Mutating a nanobody against a Dorea formicigenerans cell wall-binding protein

Let's begin with the surface our binder covers. It belongs to a cell wall-binding protein from Dorea formicigenerans, possibly just one domain of it. The patch is mostly beta strand, with tryptophans and tyrosines set among aliphatic, polar and charged side chains.

Here is the target: MKTGAFWIDRKGYLAEADGSIVNCKNSWYYMKSNQKWYYFDENGSFVADKIINLDSVEYYLSYNGEL

And here is the starting binder, a 126-residue nanobody: QVQLQESGGGLVQAGGSLRLSCAASGNTFKIILMGWYRQAPGKERELVASILRNGATNYADSVKGRFTISRDNAKNTVYLQMNSLKPEDTAVYYCAALDSYNARRYGGGENGYGYWGQGTQVTVSS

Structure prediction before any mutation:
Amino acid sequence: MKTGAFWIDRKGYLAEADGSIVNCKNSWYYMKSNQKWYYFDENGSFVADKIINLDSVEYYLSYNGEL
Amino acid sequence: QVQLQESGGGLVQAGGSLRLSCAASGNTFKIILMGWYRQAPGKERELVASILRNGATNYADSVKGRFTISRDNAKNTVYLQMNSLKPEDTAVYYCAALDSYNARRYGGGENGYGYWGQGTQVTVSS
Repeated sequence: MKTGAFWIDRKGYLAEADGSIVNCKNSWYYMKSNQKWYYFDENGSFVADKIINLDSVEYYLSYNGEL
Repeated sequence: QVQLQESGGGLVQAGGSLRLSCAASGNTFKIILMGWYRQAPGKERELVASILRNGATNYADSVKGRFTISRDNAKNTVYLQMNSLKPEDTAVYYCAALDSYNARRYGGGENGYGYWGQGTQVTVSS
């Protein structure tokens, strides 16, 4: 059972502790198991290793996608 | 810099309600996440609830359904509405804020919060 953050073909996936896959687009998600926030793009992939700008506010997402 | 001031703590009987407020002042436009932490005597400080600048929220399992975090962007104030209080909720409650700089440098967890209030005591009697 895969949990946590992982990649398949350049798309970032996030699985909760029960193995369920997060299904979000253009939104923030709080992962309870590690107490971290993630941001999912329009394709449903978590954003990683970049700075994004939302409503004139910059957010840094780490290489693992964590805020 | 940013200053945080909590208010609304006090003594309440089990089953009662309190509303905590955290007013932020100073250079607040860089604040991306605000949260409430609590620490009971002899225990580690724990996250109670947090809210992103856009309004997305999360809650500790122990308070989910009883506590509500909210924000008033015009007042730069974050609230914690605490309902159905239990003796185990007794603690000093701290407001904390994470700016974009500290998030990048230290991460978005507890160690990344660069601004903390002085705390407000909540005591729930049985």

Every structure and binding outcome you will hear about is computed, not measured. Residues are numbered sequentially along each chain, not by an antibody scheme. Each trial is compared with the parent sequence, meaning the best design so far. At the outset, that parent has no reliable placement on the target.

Trial 1. When Ser50Phe/Arg53Trp/Thr57Tyr is introduced into the parent sequence, predicted binding is weakened. These mutations put three aromatic rings into the binder's CDR2. Rings can bury a lot of surface, but neither version docks convincingly, so we have no contacts to explain the loss. The parent stays.

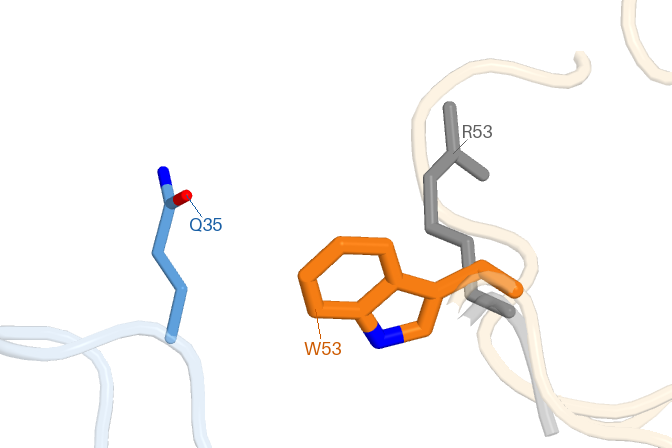
Arg53Trp near target Gln35, with the old binder laid onto the new pose; in the close-ups, old side chains are gray, new ones orange and target residues blue. The close-ups each come from a single predicted structure, whose polar contacts are dashed; the text counts only contacts that most of the models share.

Trial 2. Basically, Ile32Arg/Ala56Phe/Thr57Glu pushes predicted binding downward. CDR1 trades a hydrophobic side chain for a positive charge, while CDR2 gains a ring and a negative charge. The placement remains uncertain, no single mutation can be blamed, and we drop all three.

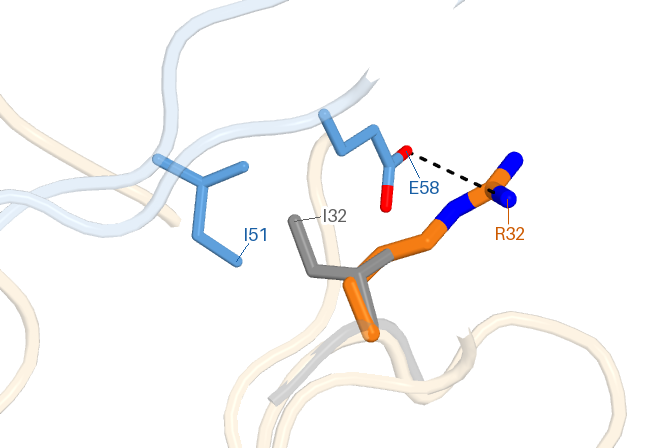
Ile32Arg with target Ile51 and Glu58, the old binder laid onto the new pose.

Trial 3. Once Thr57Ile/Arg104Tyr/Gly107Ser is in the sequence, affinity is expected to be lower. CDR2 becomes greasier, and CDR3 loses a charge and a flexible glycine. Again there is no trustworthy interface to interpret, and we keep the parent.

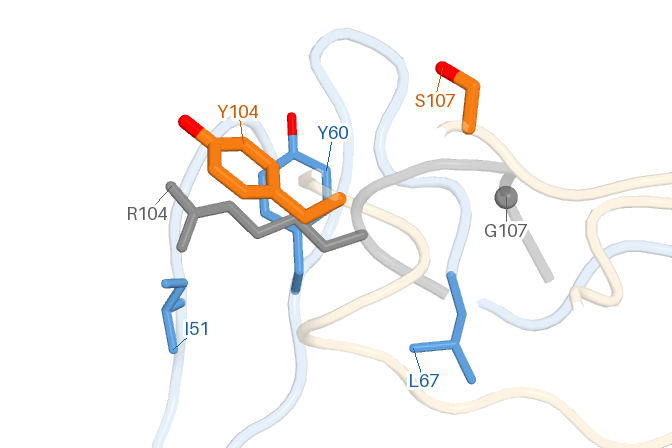
Arg104Tyr and Gly107Ser with target Ile51, Tyr60 and Leu67.

Trial 4. When Asn58Met goes into the parent sequence, modeled binding is left essentially unchanged. Swapping this CDR2 amide for a flexible, nonpolar chain does nothing to settle the binder on the target, so the asparagine stays.

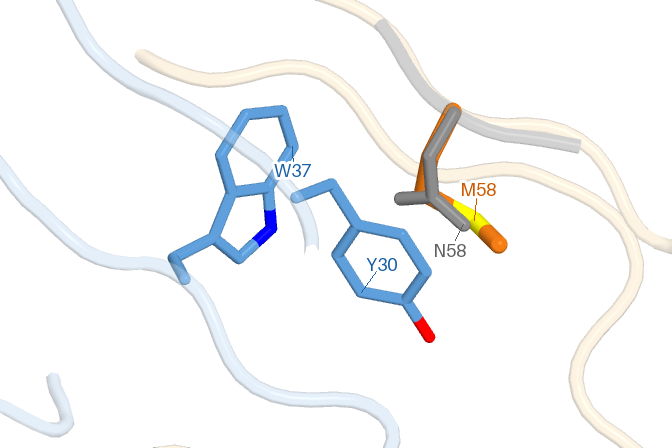
Asn58Met with target Tyr30 and Trp37.

Trial 5. Basically, Asn58Arg/Gly107Asp/Gly108Phe moves predicted binding downward. It adds a positive charge to CDR2 and replaces two CDR3 glycines. That could restrict the shapes the loop can take, but without a dependable pose this is only a guess. We set the trio aside.

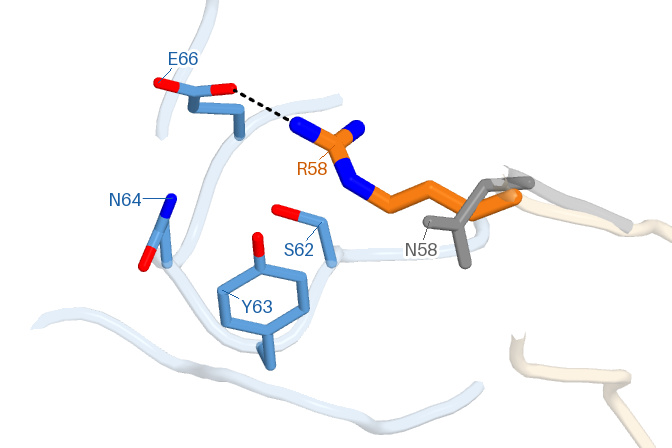
Asn58Arg with target Ser62, Tyr63, Asn64 and Glu66, the old binder laid onto the new pose.

Trial 6. Once Ile32Val/Leu52Met/Ser100Tyr is in place, computed affinity is lower. We have modest hydrophobic swaps in CDR1 and CDR2, and a large ring replacing a small hydroxyl in CDR3. The binder still finds no clear seat, so the cause is open and the parent stands.

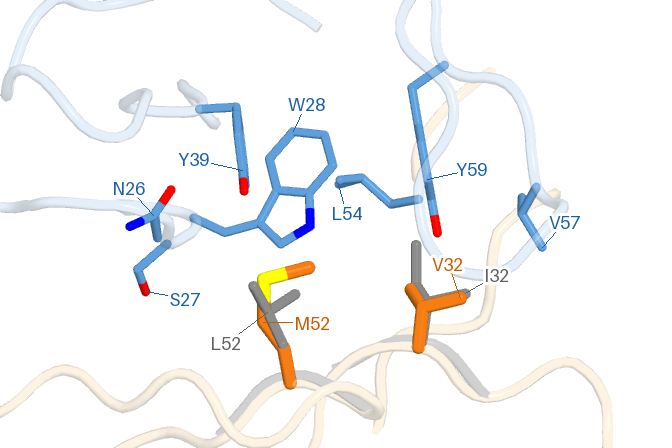
Leu52Met and Ile32Val with target residues including Trp28, Val57 and Tyr59, the old binder laid onto the new pose.

Trial 7. When Asn58Lys is introduced, predicted binding is weakened. Methionine was tolerated at this CDR2 position and is similarly long, so the positive charge may be the trouble, though we have no reliable contacts to check. The lysine is discarded.

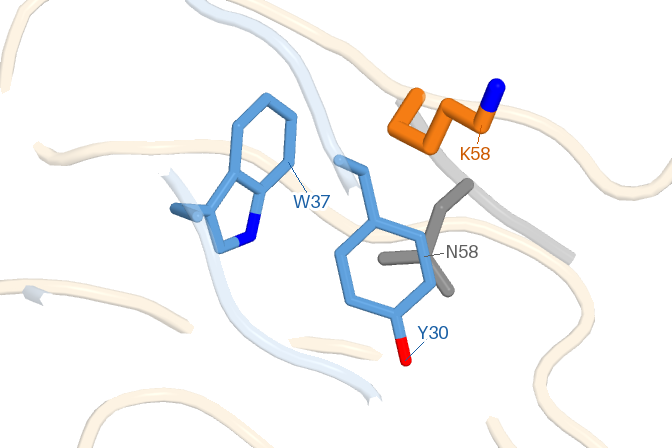
Asn58Lys with target Tyr30 and Trp37.

Trial 8. Basically, Ala103Ser pushes predicted binding upward, and by a long way. For the first time the binder takes a credible pose, in which this CDR3 serine hydrogen bonds to the backbone of target Tyr60. Notice that we have added just one hydroxyl. A backbone group in a strand is a fairly fixed partner, so the bond plausibly anchors the loop in a way alanine's methyl cannot. This becomes the parent sequence.

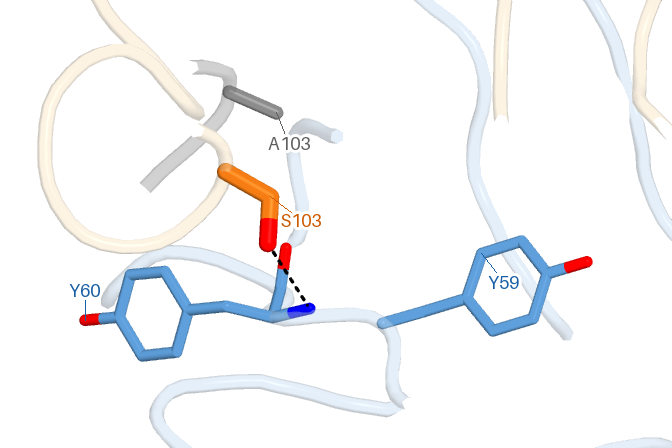
Ala103Ser with target Tyr59 and Tyr60.

Trial 9. Once Asn58Ser is in the sequence, affinity is predicted to be higher. The CDR2 asparagine hydrogen bonds to target Tyr30 and Lys32 and rests against Tyr30 and Trp37. Serine gives up both bonds but keeps the contact with both rings. So the contacts alone don't explain the gain; perhaps the smaller side chain sits more comfortably against these aromatics. We carry Ser58 forward.

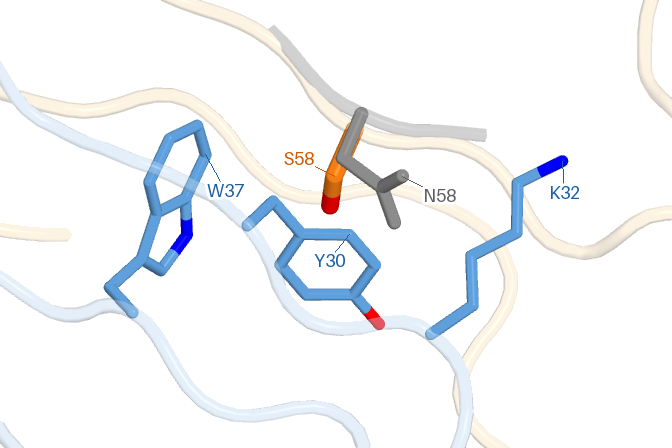
Asn58Ser with target Tyr30, Lys32 and Trp37.

Trial 10. When Tyr106Arg is introduced into the parent sequence, predicted binding hardly changes. Neither side chain makes lasting contact with the target from this CDR3 position, which probably explains why so large a chemical change matters so little. Tyr106 stays.

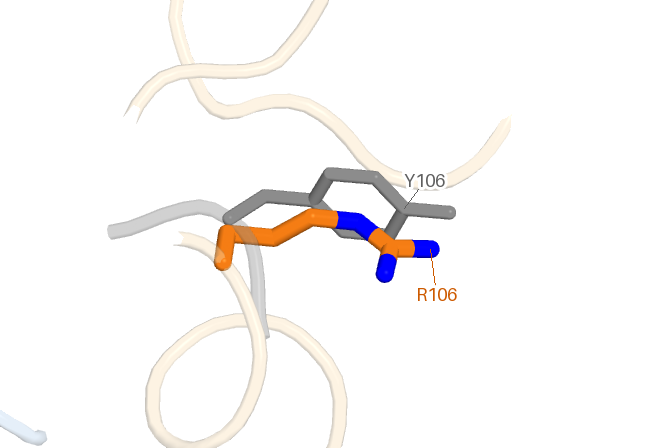
Tyr106Arg, with no target residue close enough to be drawn.

Trial 11. Basically, Ser100Gly sends modeled binding downward. This CDR3 serine lies against target Glu58 and hydrogen bonds to its backbone, whereas glycine only grazes Glu58 and Tyr60. The likely cost is some mix of lost contact and a floppier loop. We keep the serine.

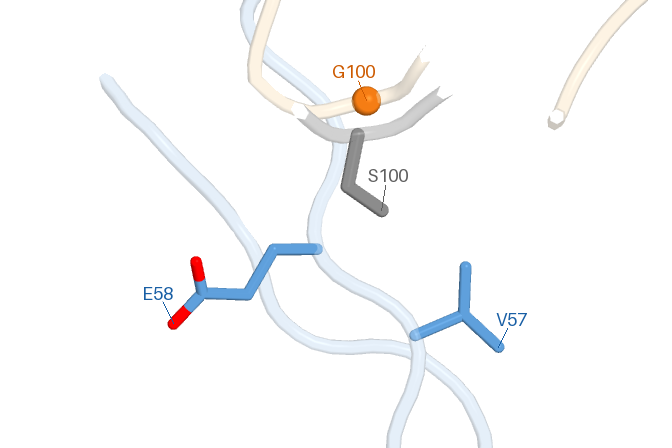
Ser100Gly with target Val57 and Glu58.

Trial 12. Once Gly109Glu is in the sequence, expected affinity is about the same. This CDR3 residue hydrogen bonds to target Lys36 through its own backbone, and glutamate does so just as glycine does. You might expect a salt bridge to the lysine, but none appears. The parent is retained.

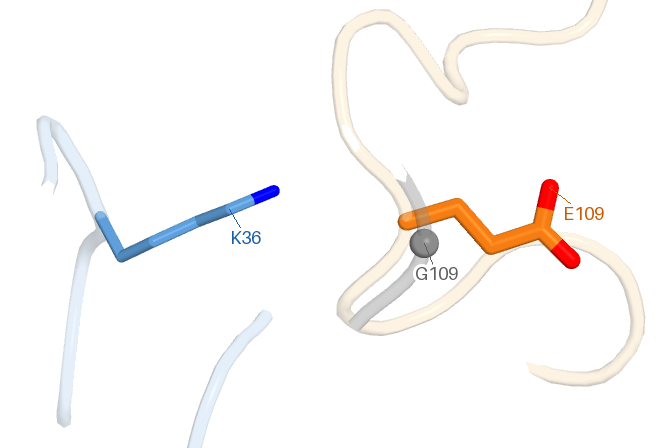
Gly109Glu with target Lys36.

Trial 13. When Arg53Val/Tyr59Asp/Ser103Leu is introduced, predicted binding is greatly weakened. The binder no longer has a reliable pose. In the parent's CDR2, Arg53 leans on target Val57 and Tyr59 has no regular partner, while in CDR3, Ser103 bonds to the target's Tyr60 backbone. Leucine has no hydroxyl for that bond, which makes it the natural suspect, but three things change together. None is kept.

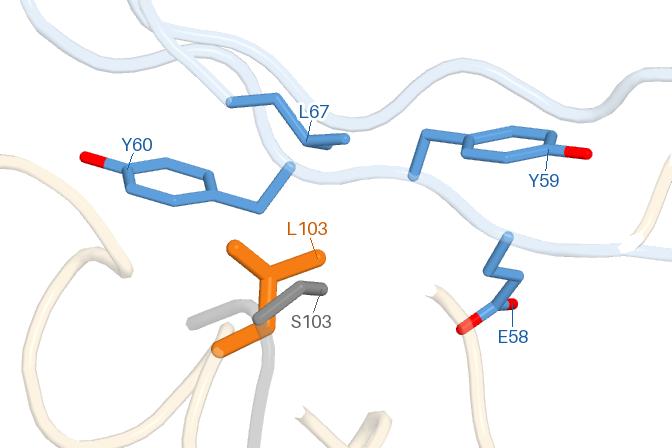
Ser103Leu with target Glu58, Tyr59, Tyr60 and Leu67.

Trial 14. Basically, Arg53Val/Ser58Trp/Tyr59Asp drives predicted binding sharply downward. This time the pose survives, with Ser103 in place, which adds to our suspicion of the leucine. Binder Val53 keeps the contact with target Val57 and adds target Tyr59. Binder Trp58 reaches target Lys32 as well as Tyr30 and Trp37, while binder Asp59 stays out of steady contact.

Elsewhere, binder Lys30 picks up target Val57, but framework Leu47 comes away from target Gln35, and binder Ser100 loses its bond to the target's Glu58 backbone. The bulky tryptophan may be shifting the binder, though we cannot separate it from the other two mutations. New contacts do not guarantee a better design, and the parent stays.

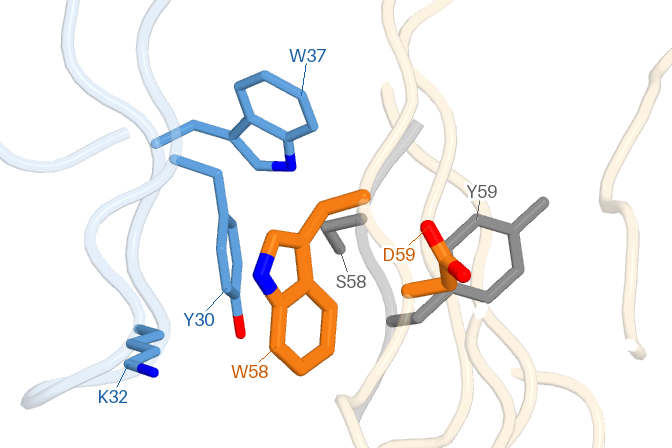
Ser58Trp and Tyr59Asp with target Tyr30, Lys32 and Trp37.

Trial 15. Once Asn54Pro/Tyr106Arg/Gly114Pro is in the sequence, predicted affinity is higher. In CDR2, Asn54 only brushes target Trp28, and proline brushes target Tyr59 too. In CDR3, Arg106 now lightly touches target Tyr60 and Ser62, while position 114 has no lasting contact before or after. Binder Ser100 even loses its bond to the target's Glu58 backbone, so that bond is apparently dispensable.

These contacts hardly explain the gain. Tyr106Arg alone was neutral, so the prolines may help by stiffening the loops, but neither is tested separately. All three mutations join the parent sequence.

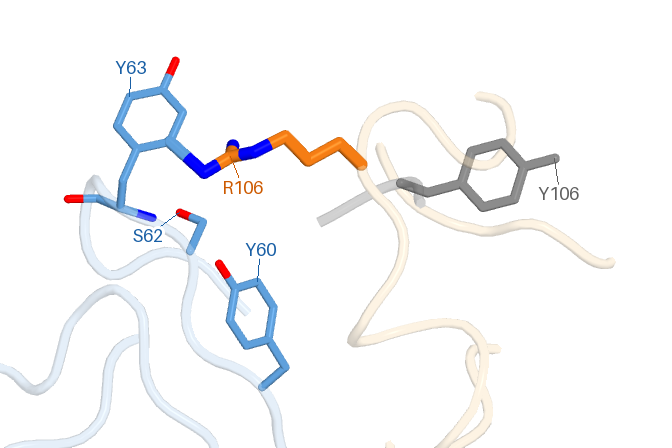
Tyr106Arg with target Tyr60, Ser62 and Tyr63, the old binder laid onto the new pose.

Trial 16. When Pro54His/Ser103Thr/Arg106Tyr is introduced into the parent sequence, modeled binding is severely weakened. No dependable pose remains. The mutations replace the CDR2 proline beside target Trp28 and Tyr59, undo the CDR3 arginine, and alter the serine that bonds to target Tyr60. Threonine still has a hydroxyl, but its extra methyl might crowd the site or misdirect the bond. That is an inference, since the other two mutations may contribute. We keep the parent.

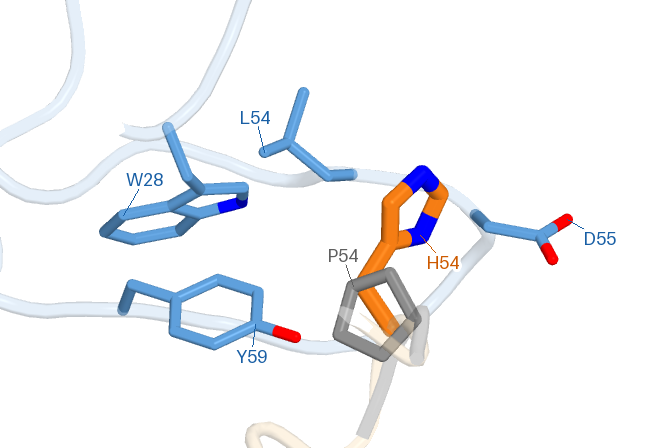
Pro54His with target Trp28, Leu54, Asp55 and Tyr59.

The best design overall is therefore the one from trial 15, carrying Asn54Pro/Asn58Ser/Ala103Ser/Tyr106Arg/Gly114Pro. It is predicted to bind far better than the start, with moderate confidence in its interface.

Here is its sequence: QVQLQESGGGLVQAGGSLRLSCAASGNTFKIILMGWYRQAPGKERELVASILRPGATSYADSVKGRFTISRDNAKNTVYLQMNSLKPEDTAVYYCAALDSYNSRRRGGGENGYPYWGQGTQVTVSS

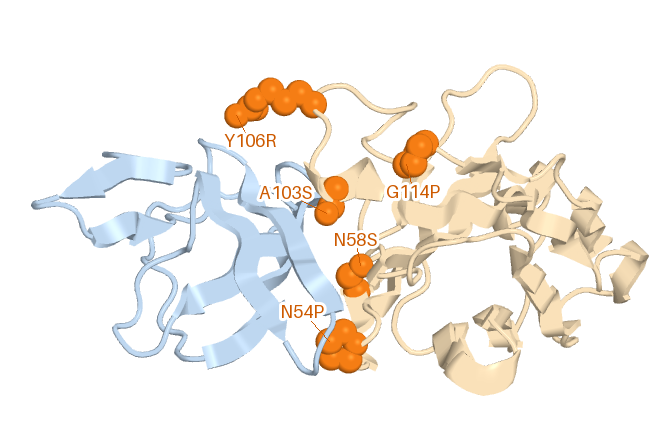
The whole final complex, with the target pale blue, the binder pale orange and the side chains that differ from the start as orange spheres.

So what does this target want? Above all, the predictions favor a small hydrogen-bonding side chain at binder position 103, reaching the backbone of target Tyr60. Of the residues tried there, only serine comes with a credible pose. They also favor serine at binder position 58, against target Tyr30 and Trp37, and serine over glycine at position 100.

Around these, the model shows mostly nonpolar contact, at positions not tested one by one. Target Trp37 is the hub, touched by binder Leu33, Leu52 and Ala56 and hydrogen bonded by Ser50. Binder Leu33 also meets target Leu67, Leu52 meets Trp28, Ile32 meets Tyr59, and framework Leu47 meets Tyr30 and Gln35. Binder Lys30 and Arg53 both lie against target Val57. Two salt bridges complete the picture: binder Asp61 pairs with target Lys32, and binder Arg104 pairs with target Glu58 while resting on Ile51.

The predictions favor the binder's prolines at 54 and 114 as a package with Arg106, and are indifferent to the lone swaps at 106 and 109. They argue against lysine at 58 and glycine at 100. More tentatively, because those mutations came in groups, they argue against bulk at 58 and anything larger than serine at 103.